The target is a histidine-containing phosphotransfer protein from Pentapetalae: MNSNQLQHQVLYMRRSLFDQGYLDSEQLIQLEDLQDDANPNFVEEVVSLFYSDSARLIQNIEQTLSNRPVDFSRLDDILHQFKGSCSSIGAKKVKDACSQFREYCNAGNAEGCSRSFQLIKQEYETLRRRLESYFQMVKQAKAA

The starting binder is a nanobody of 112 residues: EVQLVESGGGLVQAGGSLRLSCVASGIDIGDSNFAWYRQPPGNERDWVATILGLLSFDADSVKGRFTVSRDNAKNTLYLQMNSLEPEDTATYYCWDPKRKIWGQGTLVTVSS

Predicted starting complex, target first:
């Protein structure tokens, strides 16, 4: 694929992420605006931290949900952190799922929490795969 | 009118600490993105640190010494500067990338 074809693919994947609600365009643009010669890897660093934070927070949610009685205060705290991490890159679908999960948490609804957790894991994994593909294409387009 | 006003600068000896504040007016800072930059005398502005929601990032030159935080109740961003060095001498600015707004700056002078 030549440089023009790669750049068209990048734009297509980017638009798809926005249109399907996976990424907030305003947030991603702000990240890109903060990347400059003094900070040339900023977007990649933010995304890398998002992956590691998400893995840790998902594990913490799973452990908290496995305890009896369920510590809803702890769970809400973890979800607040996860929602903040999602906001940092504009992970809109996962962020919205976190908000719904917090409502069940505030209601003390353990079954609702468990269902919301399965949804978050699913939406996060889809997002991670889409983002990895997107940023790999961006890297290839820059190298061509 | 949206404004960012920095404060907390001053003269400090090497090894010392300062906390800079950036008070926002005309907006709620919420979980919006903000950055700190500095301009050493006679040089261009350099990036110092960025806060994105709960995450923060800092330049290699300040790694481990500076911490960015926010206090939404006071509508204020902070830059905690520890283990200050003479090379940290600069005017420090906060930056709102969404609105493209700079603060007026606050001068930090680090003496040996």
């Amino acid at each position: 694929m030549n440089s023009n074809q790669l750049q068209h693919q990048v734009l297509y994947m980017r638009r798809s992420l926005f249109d399907q609600g996976y990424l907030d365009s305003e947030q991603l643009i702000q990240l890109e605006d903060l990347q400059d010669d003094a900070n040339p890897n900023f977007v990649e660093e933010v995304v890398s931290l998002f992956y590691s934070d998400s893995a840790r927070l998902i594990q913490n949610i799973e452990q908290t949900l496995s305890n009896r009685p369920v510590d809803f205060s702890r769970l809400d705290d973890i979800l607040h952190q996860f929602k903040g991490s999602c906001s940092s890159i504009g992970a809109k679908k996962v962020k919205d799922a976190c908000s719904q999960f917090r409502e069940y948490c505030n209601a003390g609804n353990a079954e609702g929490c468990s269902r919301s957790f399965q949804l978050i894991k699913q939406e996060y994994e889809t997002l991670r795969r889409r983002l990895e593909s997107y940023f790999q294409m961006v890297k290839q387009a820059k190298a061509a | 009118e949206v404004q960012l006003v920095e404060s907390g600068g001053g003269l400090v000896q090497a090894g010392g600490s300062l906390r800079l504040s950036c008070v926002a007016s005309g907006i709620d800072i919420g979980d919006s993105n903000f950055a700190w930059y500095r301009q050493p005398p006679g040089n261009e502005r350099d990036w110092v640190a960025t806060i994105l929601g709960l995450l923060s990032f800092d330049a290699d030159s300040v790694k481990g010494r500076f911490t960015v935080s926010r206090d939404n109740a006071k509508n204020t961003l902070y830059l905690q500067m520890n283990s200050l060095e003479p090379e940290d001498t600069a005017t420090y600015y906060c930056w709102d990338p969404k609105r493209k707004i700079w603060g007026q700056g606050t001068l930090v002078t680090v003496s040996s």

The site is mostly helical. On the target, Leu31, Leu34, Phe42, Val46, Leu49 and Phe50 offer hydrophobic surface, and Gly84, Ser85, Ser87 and Ser88 form a stretch of small residues. The rest is polar, including Gln27, Gln30, the loop residue Asn39, and the acidic Glu26, Asp33, Glu45 and Asp53. Numbering runs sequentially along each chain, without an antibody scheme.

All structures and outcomes here are computed predictions, with nothing measured at the bench. Each candidate makes one replacement in the parent, the best design so far. The starting nanobody cannot be placed reliably on the target.

## Candidate 1: Pro97Thr

Pro97Thr, in the binder's CDR3, ranks worse than the starting design. Threonine frees the backbone from the proline ring and adds a hydroxyl, but neither version has a dependable position on the target, so contacts cannot explain the difference. Pro97 stays.

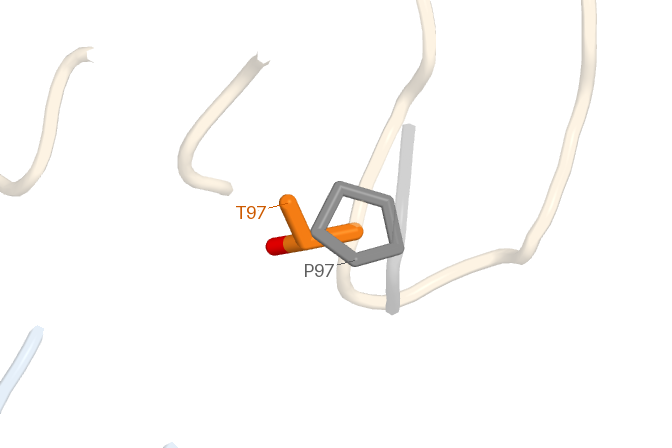
Pro97Thr, with the old binder laid onto the new pose, the old side chain gray and the new one orange; target residues, blue in the close-ups, are too distant to be drawn here. Each close-up shows one of several predicted models, with close polar atoms joined by dashes; the text counts only contacts that most of the models share.

## Candidate 2: Gly53Ile

Gly53Ile, in CDR2, is predicted to be harmful. A flexible residue gives way to a bulky, branched one, and the complex remains too uncertain for a structural explanation. The starting design is still the parent.

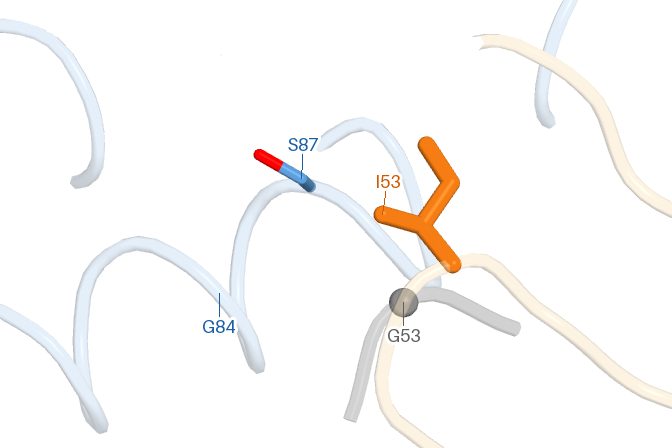
Gly53Ile beside target Gly84 and Ser87.

## Candidate 3: Gly53Pro

With Gly53Pro at the same CDR2 position, the modelled interface improves. The nanobody now takes a defined position, with Pro53 resting against target Ser87 and Ser88. Proline restricts a backbone that glycine leaves free, so it may hold the loop in a shape suited to this helix. This design becomes the parent.

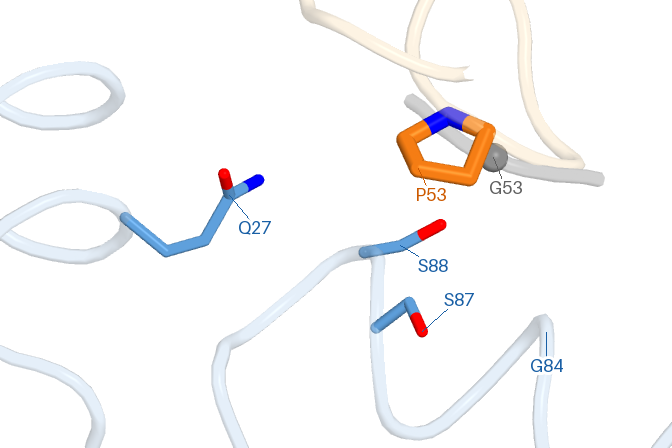
Gly53Pro with target Gln27, Gly84, Ser87 and Ser88.

## Candidate 4: Leu54Ile

Leu54Ile, next along CDR2, is predicted to be harmless, ranking about level with the parent. Leucine lies against target Gln81 and Gly84 while its backbone hydrogen-bonds to Ser88. Isoleucine touches Gly84 and Ser85 without that bond, and binder Leu52 picks up target Phe42. The gains and losses seem to cancel, and the replacement is not kept.

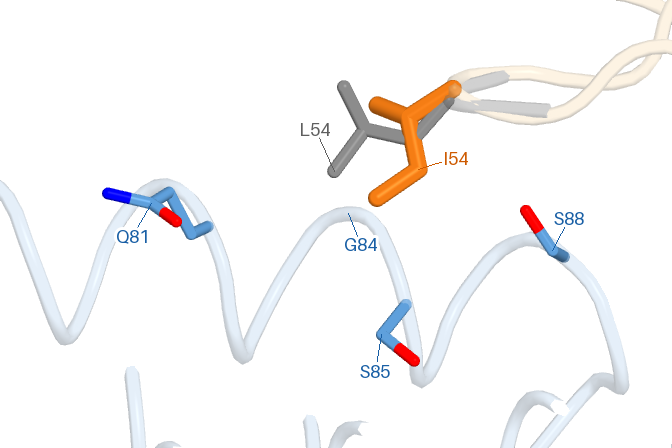
Leu54Ile near target Gln81, Gly84, Ser85 and Ser88.

## Candidate 5: Leu52Ala

Predicted affinity is far lower with Leu52Ala in CDR2. The parent's leucine contacts target Leu31, Val46 and Ser88, linking the hydrophobic surface to the serine-rich stretch. With alanine there is no longer a reliable docking, probably because a methyl group cannot span that space. Leu52 is retained.

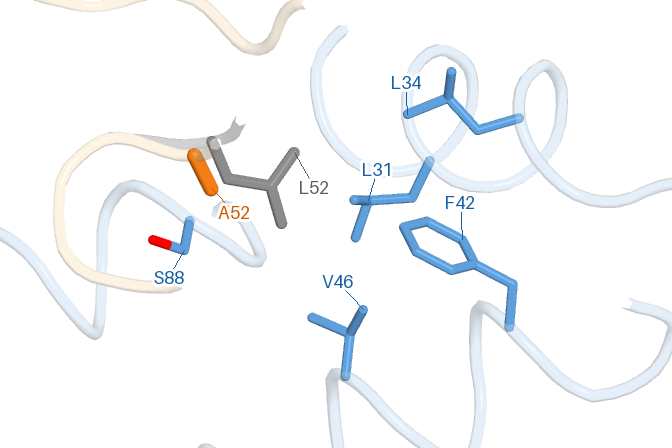
Leu52Ala among target Leu31, Leu34, Phe42, Val46 and Ser88.

## Candidate 6: Lys100Leu

Lys100Leu, in CDR3, is expected to give a weaker binder. Lysine forms a salt bridge with target Asp33, whereas leucine finds no lasting partner. The likely cost is a charge pair given up with no hydrophobic contact in return, and the parent keeps its lysine.

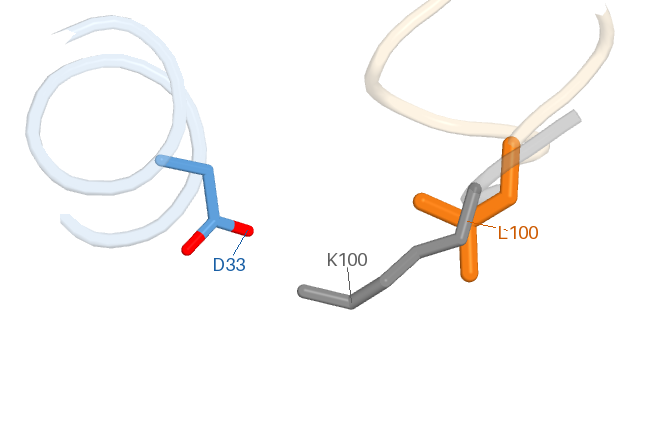
Lys100Leu and target Asp33.

## Candidate 7: Leu52Phe

Leu52Phe in CDR2 ranks worse and is dropped. The ring reaches the same target residues as leucine, Leu31, Val46 and Ser88, and framework Trp47 gains target Phe42. However, binder Pro53 loses target Ser87 and Ser88, and binder Leu55 loses target Leu49. The larger side chain appears to fit only by displacing its neighbours in the loop.

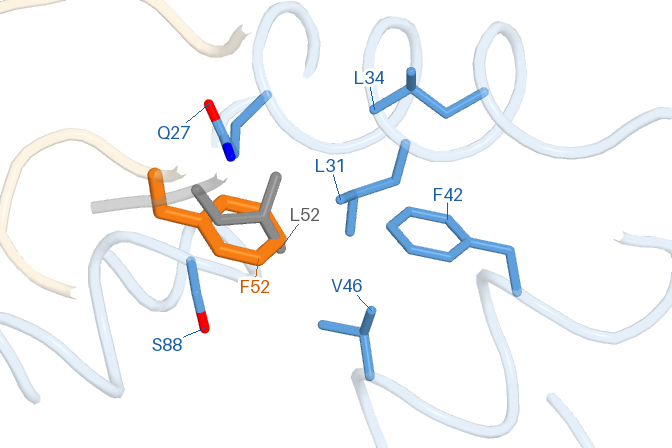
Leu52Phe with target Gln27, Leu31, Leu34, Phe42, Val46 and Ser88.

## Candidate 8: Leu52Trp

With Leu52Trp, the modelled interface deteriorates sharply. Where leucine nestles against target Leu31, Val46 and Ser88, tryptophan leaves the whole binder without a trustworthy placement. Taken with phenylalanine, this suggests a space of limited size in which extra bulk is increasingly costly. The parent is unchanged.

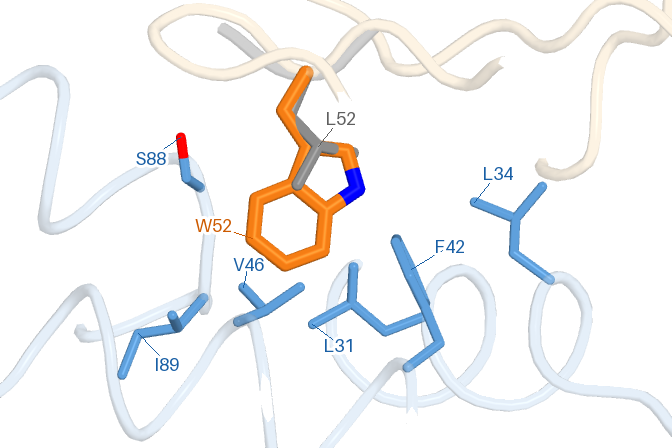
Leu52Trp laid onto the parent's pose, with target Leu31, Leu34, Phe42, Val46, Ser88 and Ile89.

## Candidate 9: Leu52Asn

Leu52Asn ranks far worse and is also discarded. The defined complex is lost, although asparagine is fairly close to leucine in shape. Its amide would presumably have to shed water beside target Leu31 and Val46, whose side chains offer no hydrogen bonds. Position 52 seems to need hydrophobic character as well as a suitable size.

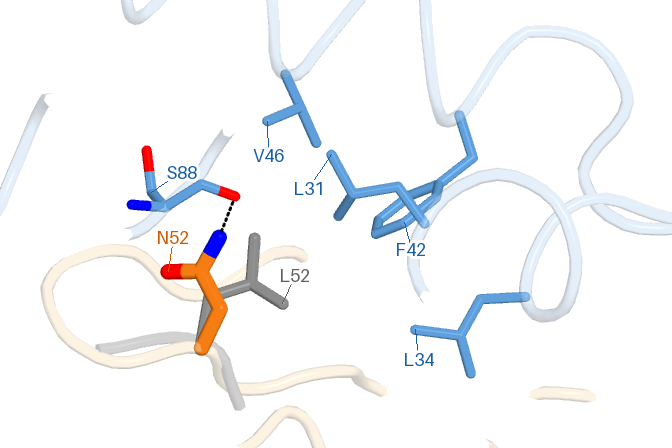
Leu52Asn among target Leu31, Leu34, Phe42, Val46 and Ser88.

## Candidate 10: Pro53Leu

Pro53Leu in CDR2 is predicted to be very harmful. Proline sits against target Ser87 and Ser88, while the leucine variant has no settled position. Glycine, isoleucine and leucine all leave the docking uncertain, which points to proline's compact ring and backbone restraint more than to hydrophobicity. Pro53 stays.

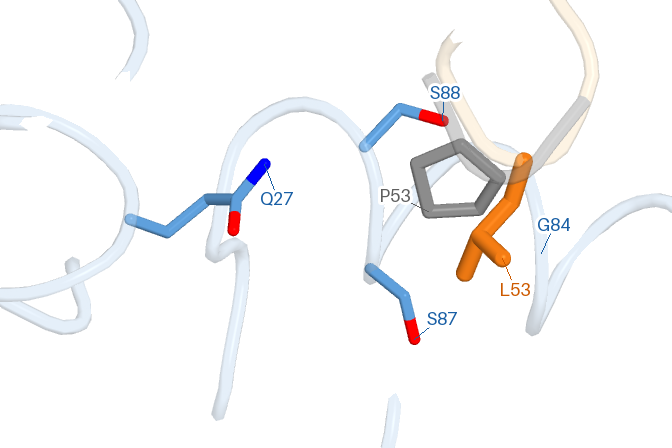
Pro53Leu beside target Gln27, Gly84, Ser87 and Ser88.

## Candidate 11: Leu54Gly

Predicted affinity is higher with Leu54Gly in CDR2. Leucine's packing against target Gln81 and Gly84 gives way to a hydrogen bond between the main chains of binder Gly54 and target Gly84, and the backbone bond to Ser88 survives. Removing the side chain plausibly lets the loop turn closer to the helix.

Elsewhere, the backbone of binder Leu55 gains a hydrogen bond to target Ser88, binder Tyr37 bonds to target Asp36, and binder Phe57 meets target Glu45. The new parent carries Gly53Pro/Leu54Gly.

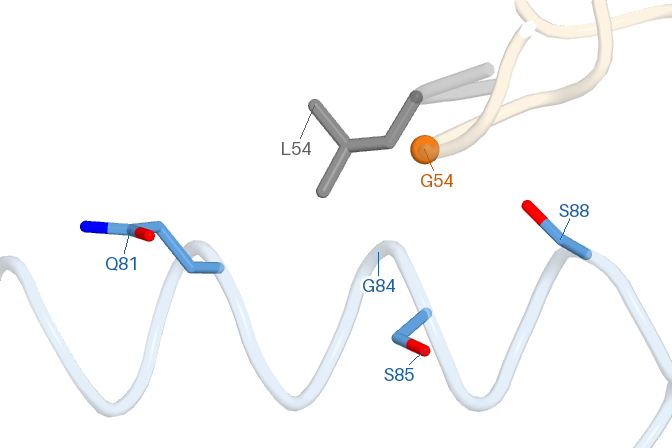
Leu54Gly near target Gln81, Gly84, Ser85 and Ser88.

## Candidate 12: Lys98Asn

Lys98Asn, in CDR3, ranks worse. Lysine pairs with target Glu26 in a salt bridge and lies along Gln30. Asparagine still touches Gln30 and adds a hydrogen bond to it, while binder Leu55 gains target Phe50, Asp53 and Ser85. These additions apparently do not repay the lost charge pair, and Lys98 remains.

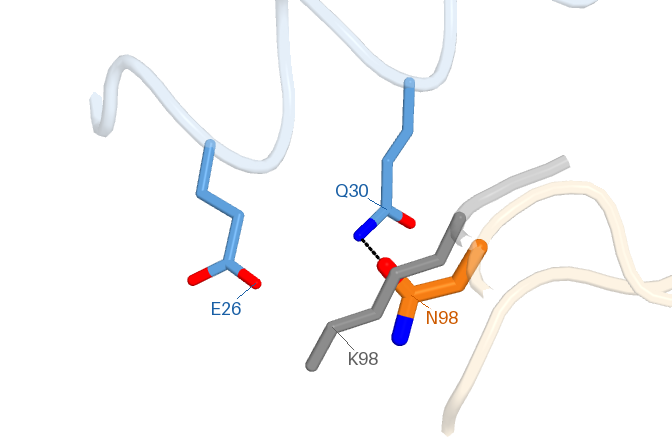
Lys98Asn with target Glu26 and Gln30.

## Candidate 13: Asn33Thr

The CDR1 replacement Asn33Thr is expected to make a weaker binder and is not carried forward. Asparagine hydrogen-bonds to target Gln27 and Gln30, but the shorter threonine holds only Gln27. Binder Lys98 also loses Gln30, and binder Tyr37 loses target Asp36. New contacts from binder Trp47 to target Phe42, and from binder Leu55 to target Phe50 and Asp53, fail to compensate, suggesting that engaging Gln30 matters.

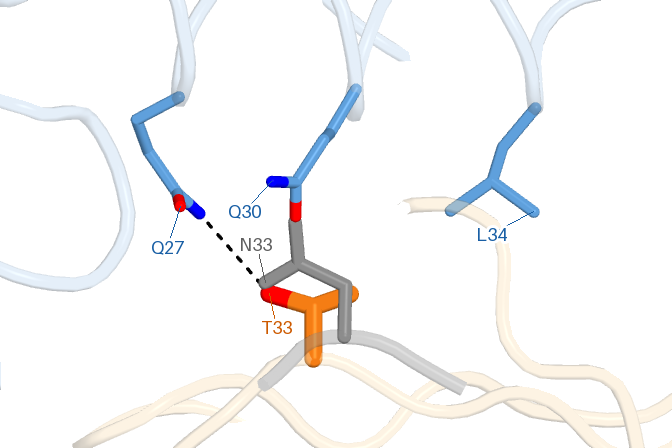
Asn33Thr beside target Gln27, Gln30 and Leu34.

## Candidate 14: Leu52Asn

Leu52Asn, now made in the parent containing Gly54, again gives far lower predicted affinity. Leucine still bears on target Leu31, Val46 and Ser88, and with asparagine the docking becomes uncertain. The added backbone hydrogen bonds of CDR2 seem unable to substitute for this hydrophobic anchor, so leucine stays.

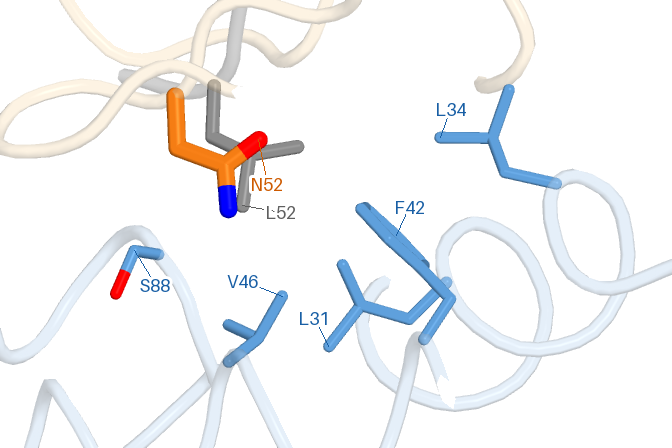
Leu52Asn with target Leu31, Leu34, Phe42, Val46 and Ser88.

## Candidate 15: Pro97Val

Pro97Val, in CDR3, ranks far better and is kept. Proline touches target Leu34, and valine reaches both Leu34 and Gln30. Binder Trp47 gains target Phe42, and binder Leu55 gains target Phe50 and Asp53. In exchange, binder Tyr37, Leu52 and Phe57 lose target Asp36, Val46 and Leu49, respectively.

The same Trp47 and Leu55 gains accompany Asn33Thr, which ranks worse, so they are unlikely to be the whole explanation. Valine's own packing and a backbone freed from the ring are plausible contributors. The similarly shaped threonine ranks worse in the first candidate, but its parent has a different CDR2 and no defined docking, so polarity cannot be singled out as the cause.

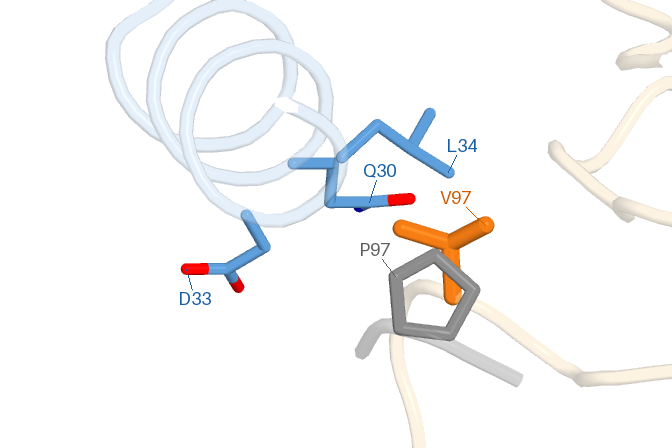
Pro97Val near target Gln30, Asp33 and Leu34.

## The resulting design

The best design overall carries Gly53Pro/Leu54Gly/Pro97Val and ranks far better than the start, with a confidently predicted interface.

Its sequence is: EVQLVESGGGLVQAGGSLRLSCVASGIDIGDSNFAWYRQPPGNERDWVATILPGLSFDADSVKGRFTVSRDNAKNTLYLQMNSLEPEDTATYYCWDVKRKIWGQGTLVTVSS

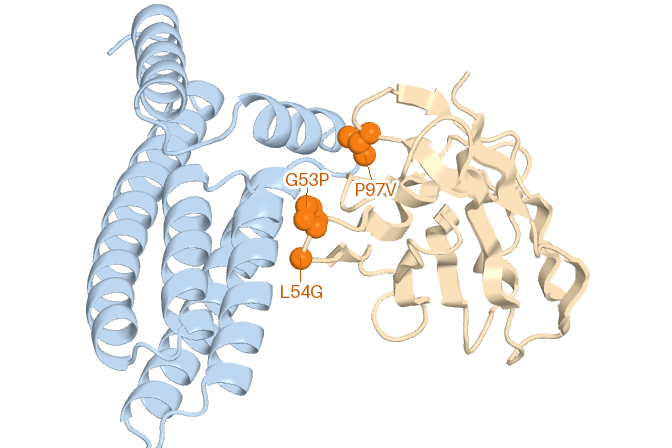
The whole final complex, with the target pale blue, the binder pale orange and the Gly53Pro/Leu54Gly/Pro97Val replacements as orange spheres.

## What this target wants

The predictions favor a CDR2 that fits closely against the target's Gly84 to Ser88 stretch. That means a medium-sized hydrophobic leucine at binder position 52, proline at 53, and glycine at 54, whose main chain hydrogen-bonds to the helix. Binder Trp47, Thr50, Leu55 and Phe57 cover the surface from target Phe42 to Phe50, and binder Tyr37 and Trp95 meet target Leu34, though no candidate tests these positions.

Along the target's Glu26 to Leu34 segment, the predictions favor valine at binder position 97, an asparagine at 33 that reaches target Gln27 and Gln30, and positive charges at 98 and 100 opposite target Glu26 and Asp33.

They argue against shrinking, enlarging or adding polarity to binder Leu52, putting a flexible or bulky residue at 53, shortening Asn33, or neutralizing either lysine. Extra contacts elsewhere do not reliably make up for these losses.